The target is succinyl-CoA synthetase subunit alpha from the DPANN group, possibly a single domain of it.

Target sequence: MITSYANYEWFLKEDLSKYAGKWLAIIDKKIIASSDTAEKAILEAKTKFPNKRPFITKVRDKLSIL

Starting nanobody, numbered sequentially along the chain: QVQLVESGGGLVQAGGSLRLSCAASGFTSSDLFFHWYRQAPGKEREWVAAISLSTGSTHYADSVKGRFTISRDNAKNTVYLQMNSLKPEDTAVYYCNVVDLSGDPVFPDYWGQGTQVTVSS

All structures and binding outcomes here are computed, and none has been measured.

The first candidate makes two replacements in the binder, T to N at position 55 in CDR2 and V to I at position 106 in CDR3. Due to this pair, the predicted interaction is essentially undisturbed. N55 only grazes the target's E39, as the threonine does. The larger I106 rests against the target's F55, where the valine merely brushes the target's I56, but that hydrophobic contact brings no evident gain. The starting design remains the incumbent, meaning the best so far.

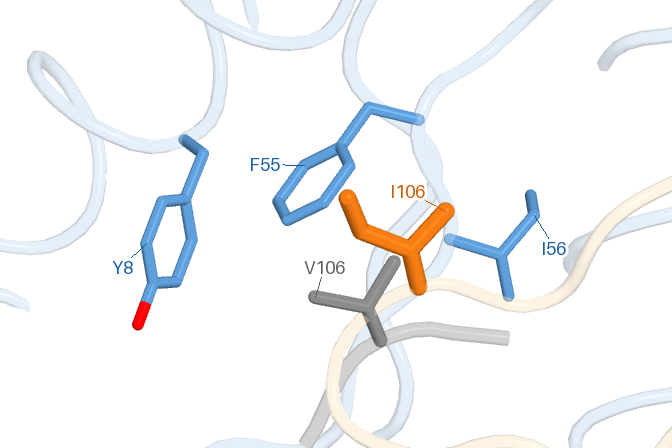
V to I at position 106 near target Y8, F55 and I56, with the old side chain gray, the new one orange and target residues blue. In every panel, a dashed line is a polar contact in that particular model; the discussion ignores those that don't recur across predictions.

Predicted affinity after D to I at position 109, in CDR3, stands below that of the incumbent. The aspartate forms salt bridges with the target's K46 and R53, whereas the isoleucine variant has no reliable binding pose. Isoleucine offers nothing to these positively charged side chains, so losing the charge pairing is the likely cause. D109 stays.

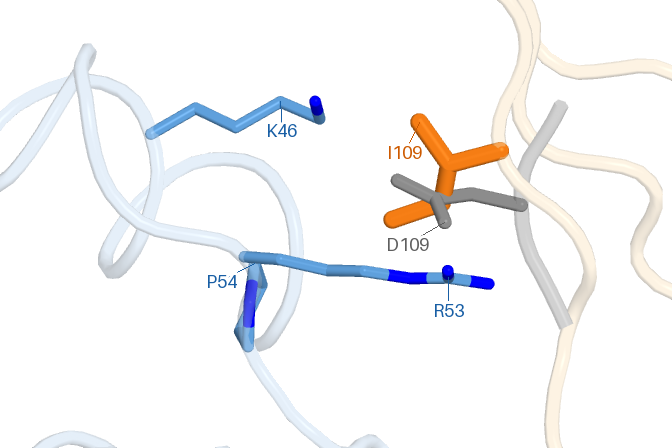
D to I at position 109, with target K46, R53 and P54.

Grafting A to R at position 50 and S to N at position 57 onto the incumbent's CDR2 loosens its modelled grip. Originally, A50 just reaches the target's L43 and S57 just reaches its E39. With both replaced, the binder cannot be placed with confidence. A long, charged arginine may fit poorly beside a leucine, although the pair doesn't separate the two effects. Neither is kept.

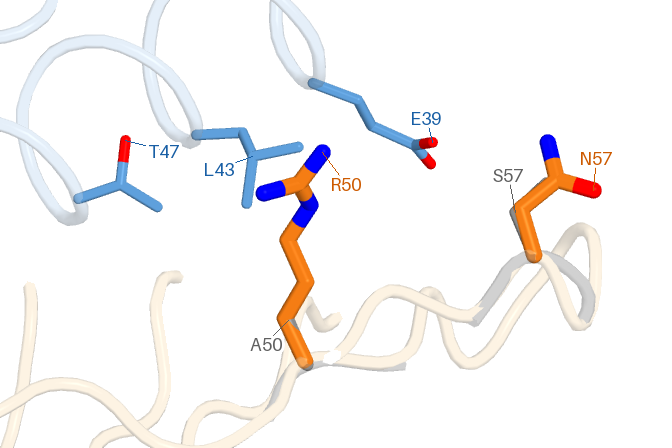
A to R at position 50 and S to N at position 57, overlaid on the incumbent's pose, with target E39, L43 and T47.

Let's talk about S to Y at position 57. It leaves predicted binding about the same. The tyrosine lies against the target's E39 and L43, where the serine hardly makes contact. So there seems to be room for a large side chain here, but no clear reward for filling it. The incumbent keeps its serine.

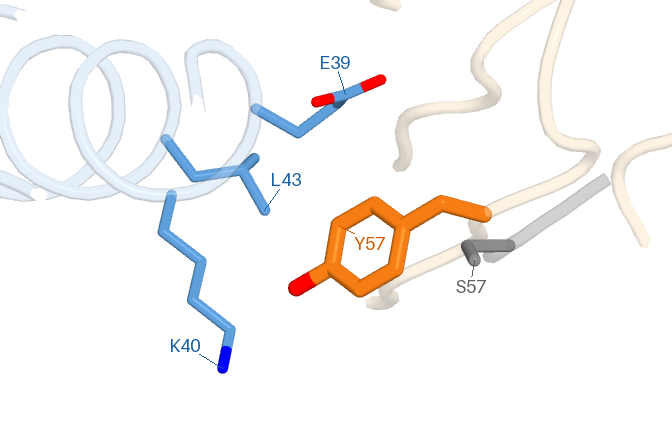
S to Y at position 57, with target E39, K40 and L43.

With S to G at position 57 and D to G at position 109 in place, the binder is expected to bind the target worse. No dependable pose emerges. Glycine removes a marginal contact with the target's E39 at the first position, and the salt bridges to its K46 and R53 at the second. Since replacing D109 alone already costs predicted affinity, the missing carboxylate is the stronger suspect. Both replacements are dropped.

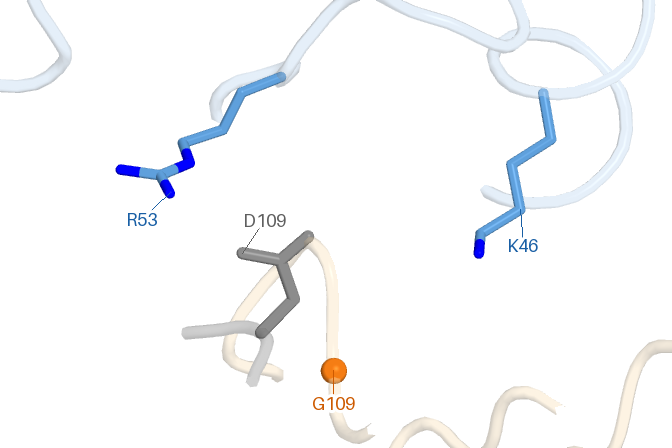
D to G at position 109, with target K46 and R53.

Within the binder's CDR3, N to Y at position 97 together with D to I at position 109 decreases predicted affinity. In the incumbent, N97 hydrogen bonds to the target's K46, the same lysine that D109 engages. This candidate replaces both of those polar partners and has no convincing pose. The isoleucine is unfavorable by itself, so we learn little about the tyrosine, and neither goes forward.

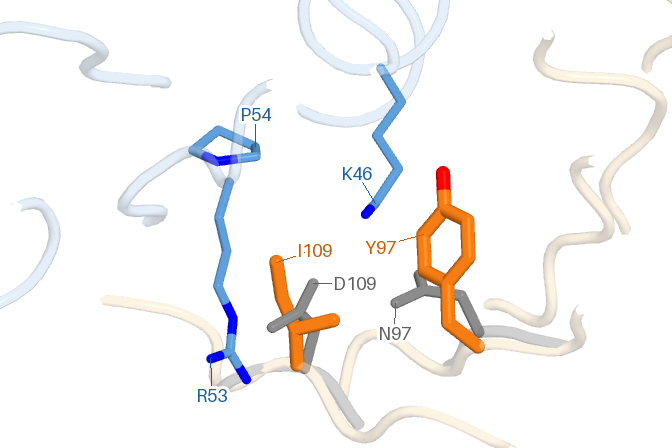
D to I at position 109 and N to Y at position 97, overlaid on the incumbent's pose, with target K46, R53 and P54.

Due to F to Y at position 33, in CDR1, the predicted interaction is reinforced. Both rings sit against the target's E39 and I42. Elsewhere, the binder's F107 gains contact with the target's A38, while the binder's D31 comes close to E39, an unfavorable meeting of like charges. Tyrosine may suit a spot that is partly hydrophobic and partly polar, but it shows no new hydrogen bond, and the contacts don't fully explain the gain. This candidate becomes the incumbent.

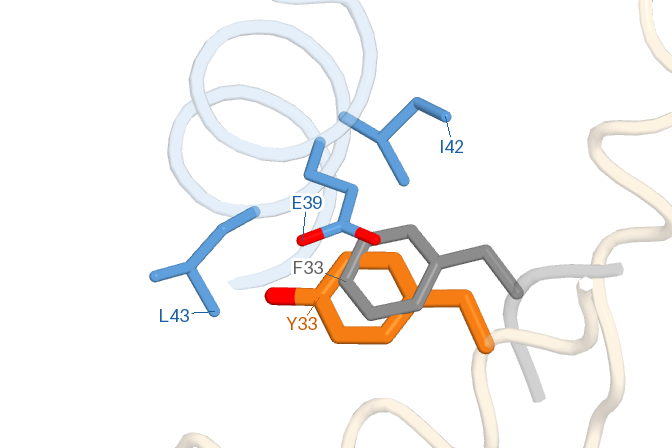
F to Y at position 33, with target E39, I42 and L43.

Predicted affinity after D to G at position 31 in CDR1 and L to N at position 101 in CDR3 stands far below that of the incumbent. Removing D31 should relieve repulsion with the target's E39, yet the variant finds no trustworthy pose. L101 leans on that same glutamate, and the shorter, polar asparagine may fail to replace its packing. Glycine could also make CDR1 too flexible. The causes can't be separated, and both replacements are discarded.

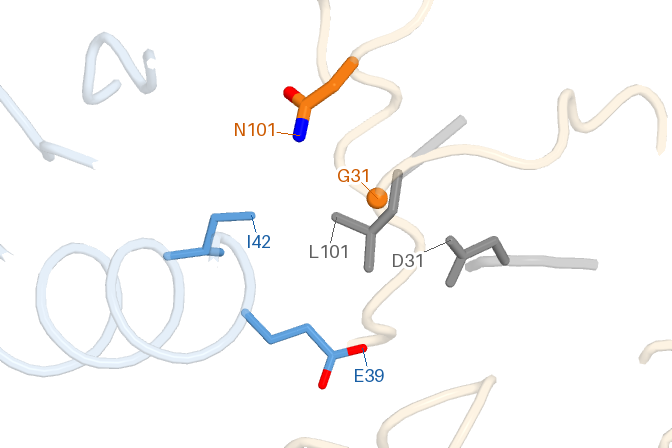
L to N at position 101 and D to G at position 31, overlaid on the incumbent's pose, with target E39 and I42.

Grafting Y to S at position 33 and V to G at position 106 onto the incumbent greatly loosens its modelled grip. In the incumbent, Y33 covers the target's E39 and I42, and V106 now rests on the target's F55. The variant cannot be docked with confidence. Serine keeps a hydroxyl but loses the ring, and glycine has no side chain, so lost packing at either site or both is a reasonable explanation. The incumbent stands.

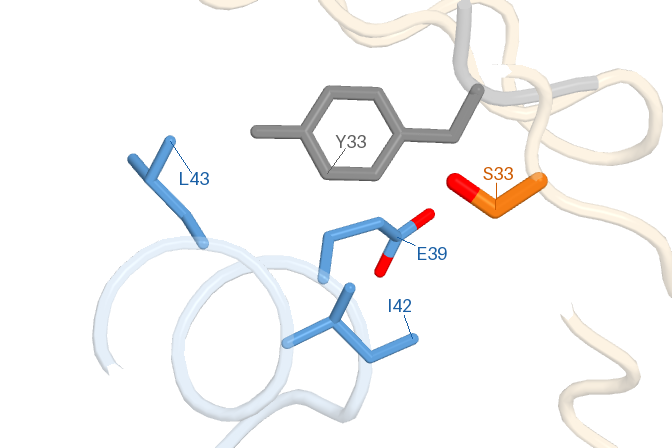
Y to S at position 33, with target E39, I42 and L43.

Let's talk about F to L at position 107, in CDR3. It helps predicted binding. The phenylalanine touches the target's W23, A38 and I42, while the leucine holds no consistent contact at this stage. The gains appear nearby: the binder's D104 now lies against the target's W23 and hydrogen bonds to its T57 and to the backbone of its K58. The smaller side chain perhaps lets the loop settle against this target strand. L107 joins Y33 in the new incumbent.

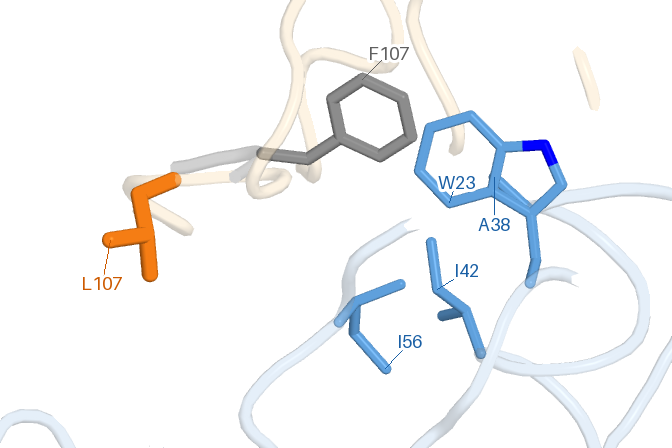
F to L at position 107, with target W23, A38, I42 and I56.

With N to S at position 97 and D to V at position 104 in place, the binder is expected to bind much worse. Its pose becomes uncertain. Serine may be too short to reproduce the hydrogen bond from N97 to the target's K46. Valine cannot make the aspartate's side-chain hydrogen bonds near the target's T57 and K58, and its branched shape may strain the loop. Either replacement could be responsible, and neither is retained.

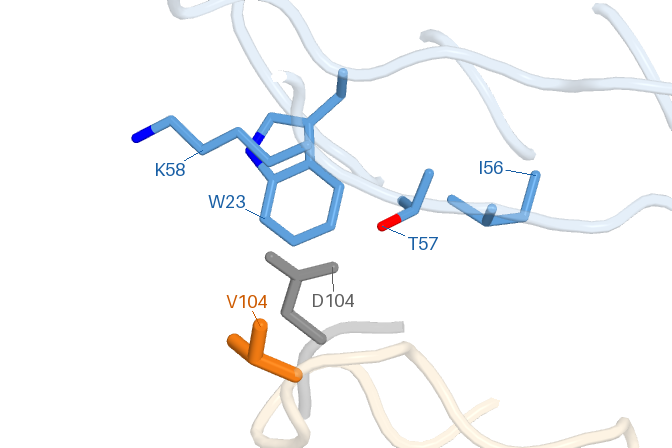
D to V at position 104, overlaid on the incumbent's pose, with target W23, I56, T57 and K58.

Within the binder's CDR2, T to S at position 55 combined with H to N at position 59 increases predicted affinity. S55 hydrogen bonds to the target's E39, which the threonine only skims, and N59 sits on the target's L43 as the histidine does. The binder's S52 also gains packing against E39, and its D31 no longer lies near that like charge. A better arrangement around the glutamate is a plausible reason, though this candidate alone can't divide the credit. Both replacements enter the incumbent.

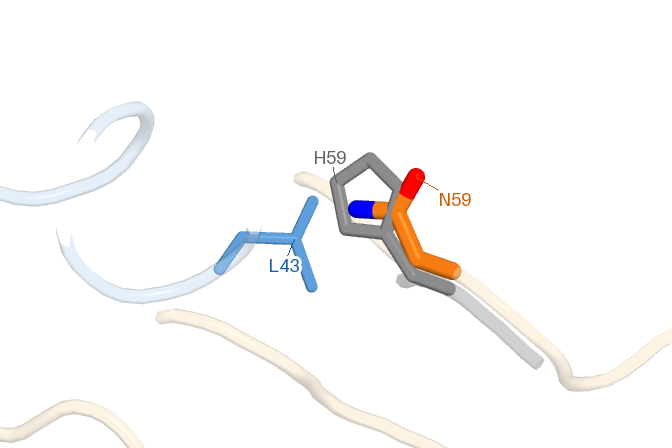
H to N at position 59, with target L43.

Due to V to G at position 99, in CDR3, the predicted interaction is severely undermined. The valine meets the target's I42 in a simple hydrophobic contact, and with glycine there is no credible pose. As a lone replacement, this points clearly to position 99. Glycine probably leaves a gap over the isoleucine and may also slacken the loop. V99 stays.

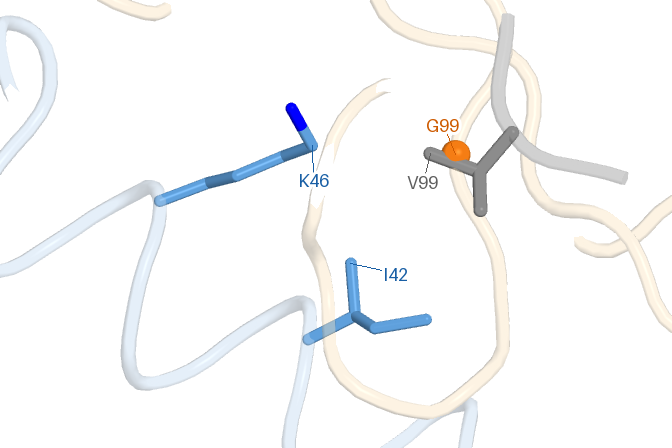
V to G at position 99, with target I42 and K46.

Predicted affinity after N to H at position 59, which restores the original residue, stands about level with that of the incumbent. Either side chain rests on the target's L43, although the binder's S52 loses its packing against the target's E39. This suggests that the earlier CDR2 gain comes mainly from serine at position 55. The incumbent is unchanged and keeps N59.

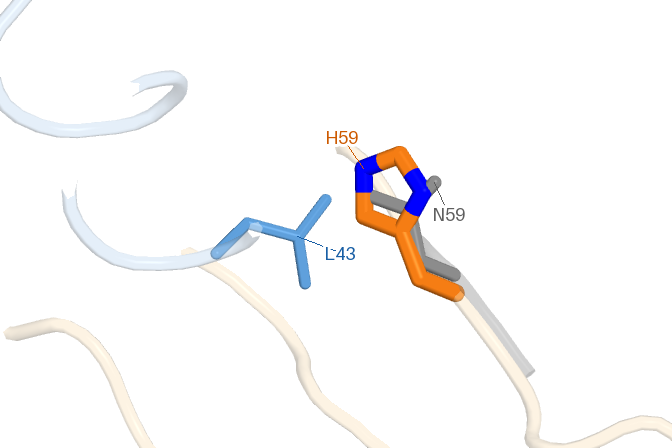
N to H at position 59, with target L43.

Grafting S to Y at position 52 in CDR2 and D to G at position 104 in CDR3 onto the incumbent improves its modelled grip. Y52 lies against the target's E39, but the hydrogen bonds from the binder's S52 and S55 to that residue disappear. G104 keeps none of the aspartate's contacts with the target's W23, T57 and K58.

The surrounding loop shifts its contacts too. The binder's L101 moves from the target's E39 to its A38 and I42, more natural partners for a leucine. The binder's P105 trades packing on the target's F55 for a backbone hydrogen bond to the target's T57. Glycine's flexibility may allow this rearrangement, but neither replacement is tested alone. Both are carried forward.

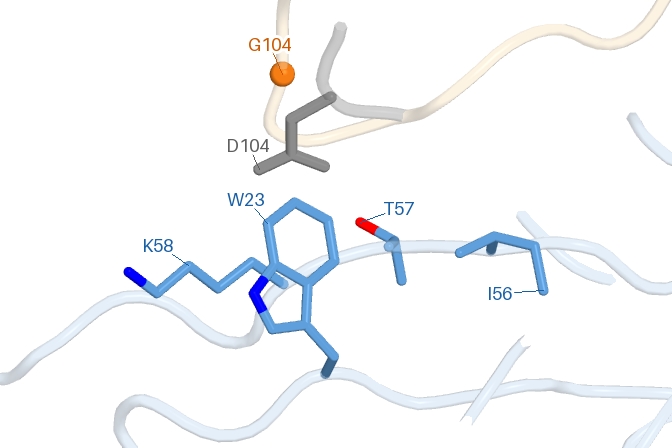
D to G at position 104, with target W23, I56, T57 and K58.

Let's talk about Y to L at position 33 paired with Y to R at position 52. The combination badly hurts predicted binding. Both tyrosines lie against the target's E39, with Y33 also covering its I42, and without them no pose is well supported. Arginine might look like a good partner for a glutamate, but any attraction seems insufficient here. The broad ring surfaces may matter more. Both tyrosines stay.

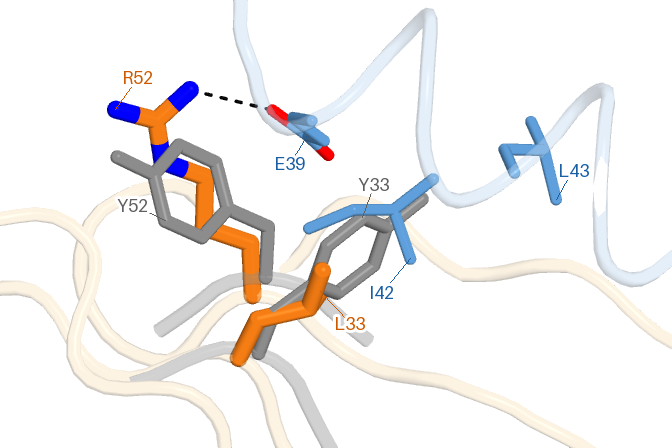
Y to L at position 33 and Y to R at position 52, with target E39, I42 and L43.

With N to S at position 59 and L to F at position 101 in place, the binder is expected to bind far worse. It again lacks a reliable pose. Serine may be too small to maintain contact with the target's L43, while a rigid phenylalanine may crowd the spot that L101 fills against the target's A38 and I42. The pair doesn't reveal which matters more, and the incumbent holds.

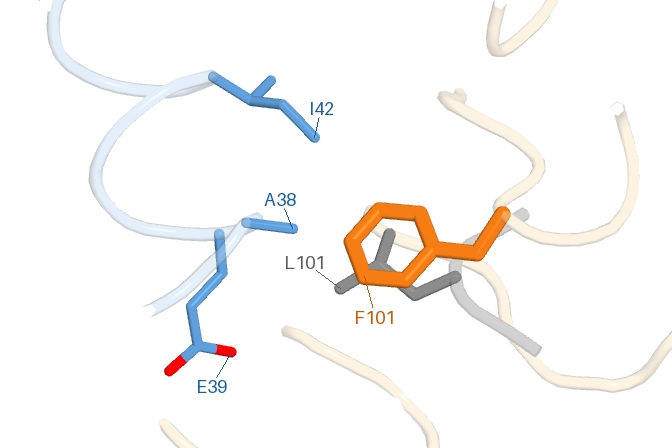
L to F at position 101, with target A38, E39 and I42.

The best design overall carries Y33, Y52, S55, N59, G104 and L107. It is predicted to bind far better than the starting nanobody, with moderate confidence in the modelled interface.

Final sequence: QVQLVESGGGLVQAGGSLRLSCAASGFTSSDLYFHWYRQAPGKEREWVAAIYLSSGSTNYADSVKGRFTISRDNAKNTVYLQMNSLKPEDTAVYYCNVVDLSGGPVLPDYWGQGTQVTVSS

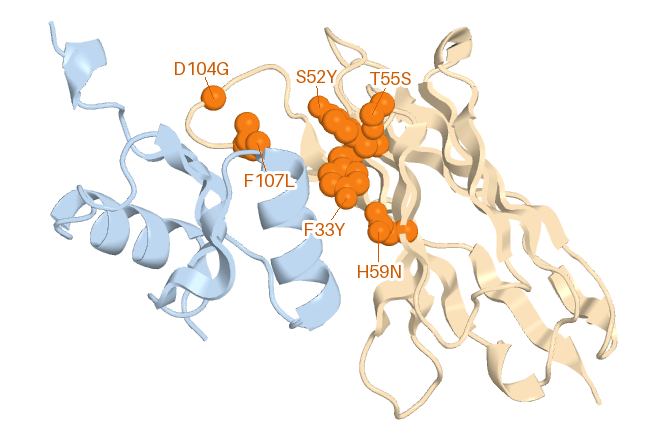
The whole final complex, with the target pale blue, the binder pale orange and the side chains that differ from the start as orange spheres.

So what does this target want? The predictions favor a binder that covers the helix running through target A38 to T47 with aromatic and aliphatic side chains. Binder Y33 and Y52 lie over target E39, while Y33, V99 and L101 gather around target I42. Binder H35, W47 and N59 meet target L43, with histidine serving about equally at position 59. The target's K46 and R53 call for an acidic partner, supplied by binder D109, with N97 adding a hydrogen bond to the lysine. The framework takes part too, with Y37, E44 and R45 engaging the target's loop at P50 and N51.

Along the target strand from F55 to K58, the predictions favor a CDR3 that can lie close and make backbone hydrogen bonds. In the final model these come from binder P105 and L107, next to the flexible G104. Binder V106 rests on target F55, and L107 now also packs against target W23 and I56.

The clearest things to avoid are removing the charge at binder position 109 and the side chain at position 99. Giving up the ring at position 33, or replacing N97 or L101, also looks risky, although that evidence comes only from paired replacements. Extra bulk at position 57 adds contact without a predicted benefit, so the models favor side chains that let the loops fit the target over those that simply touch more of it.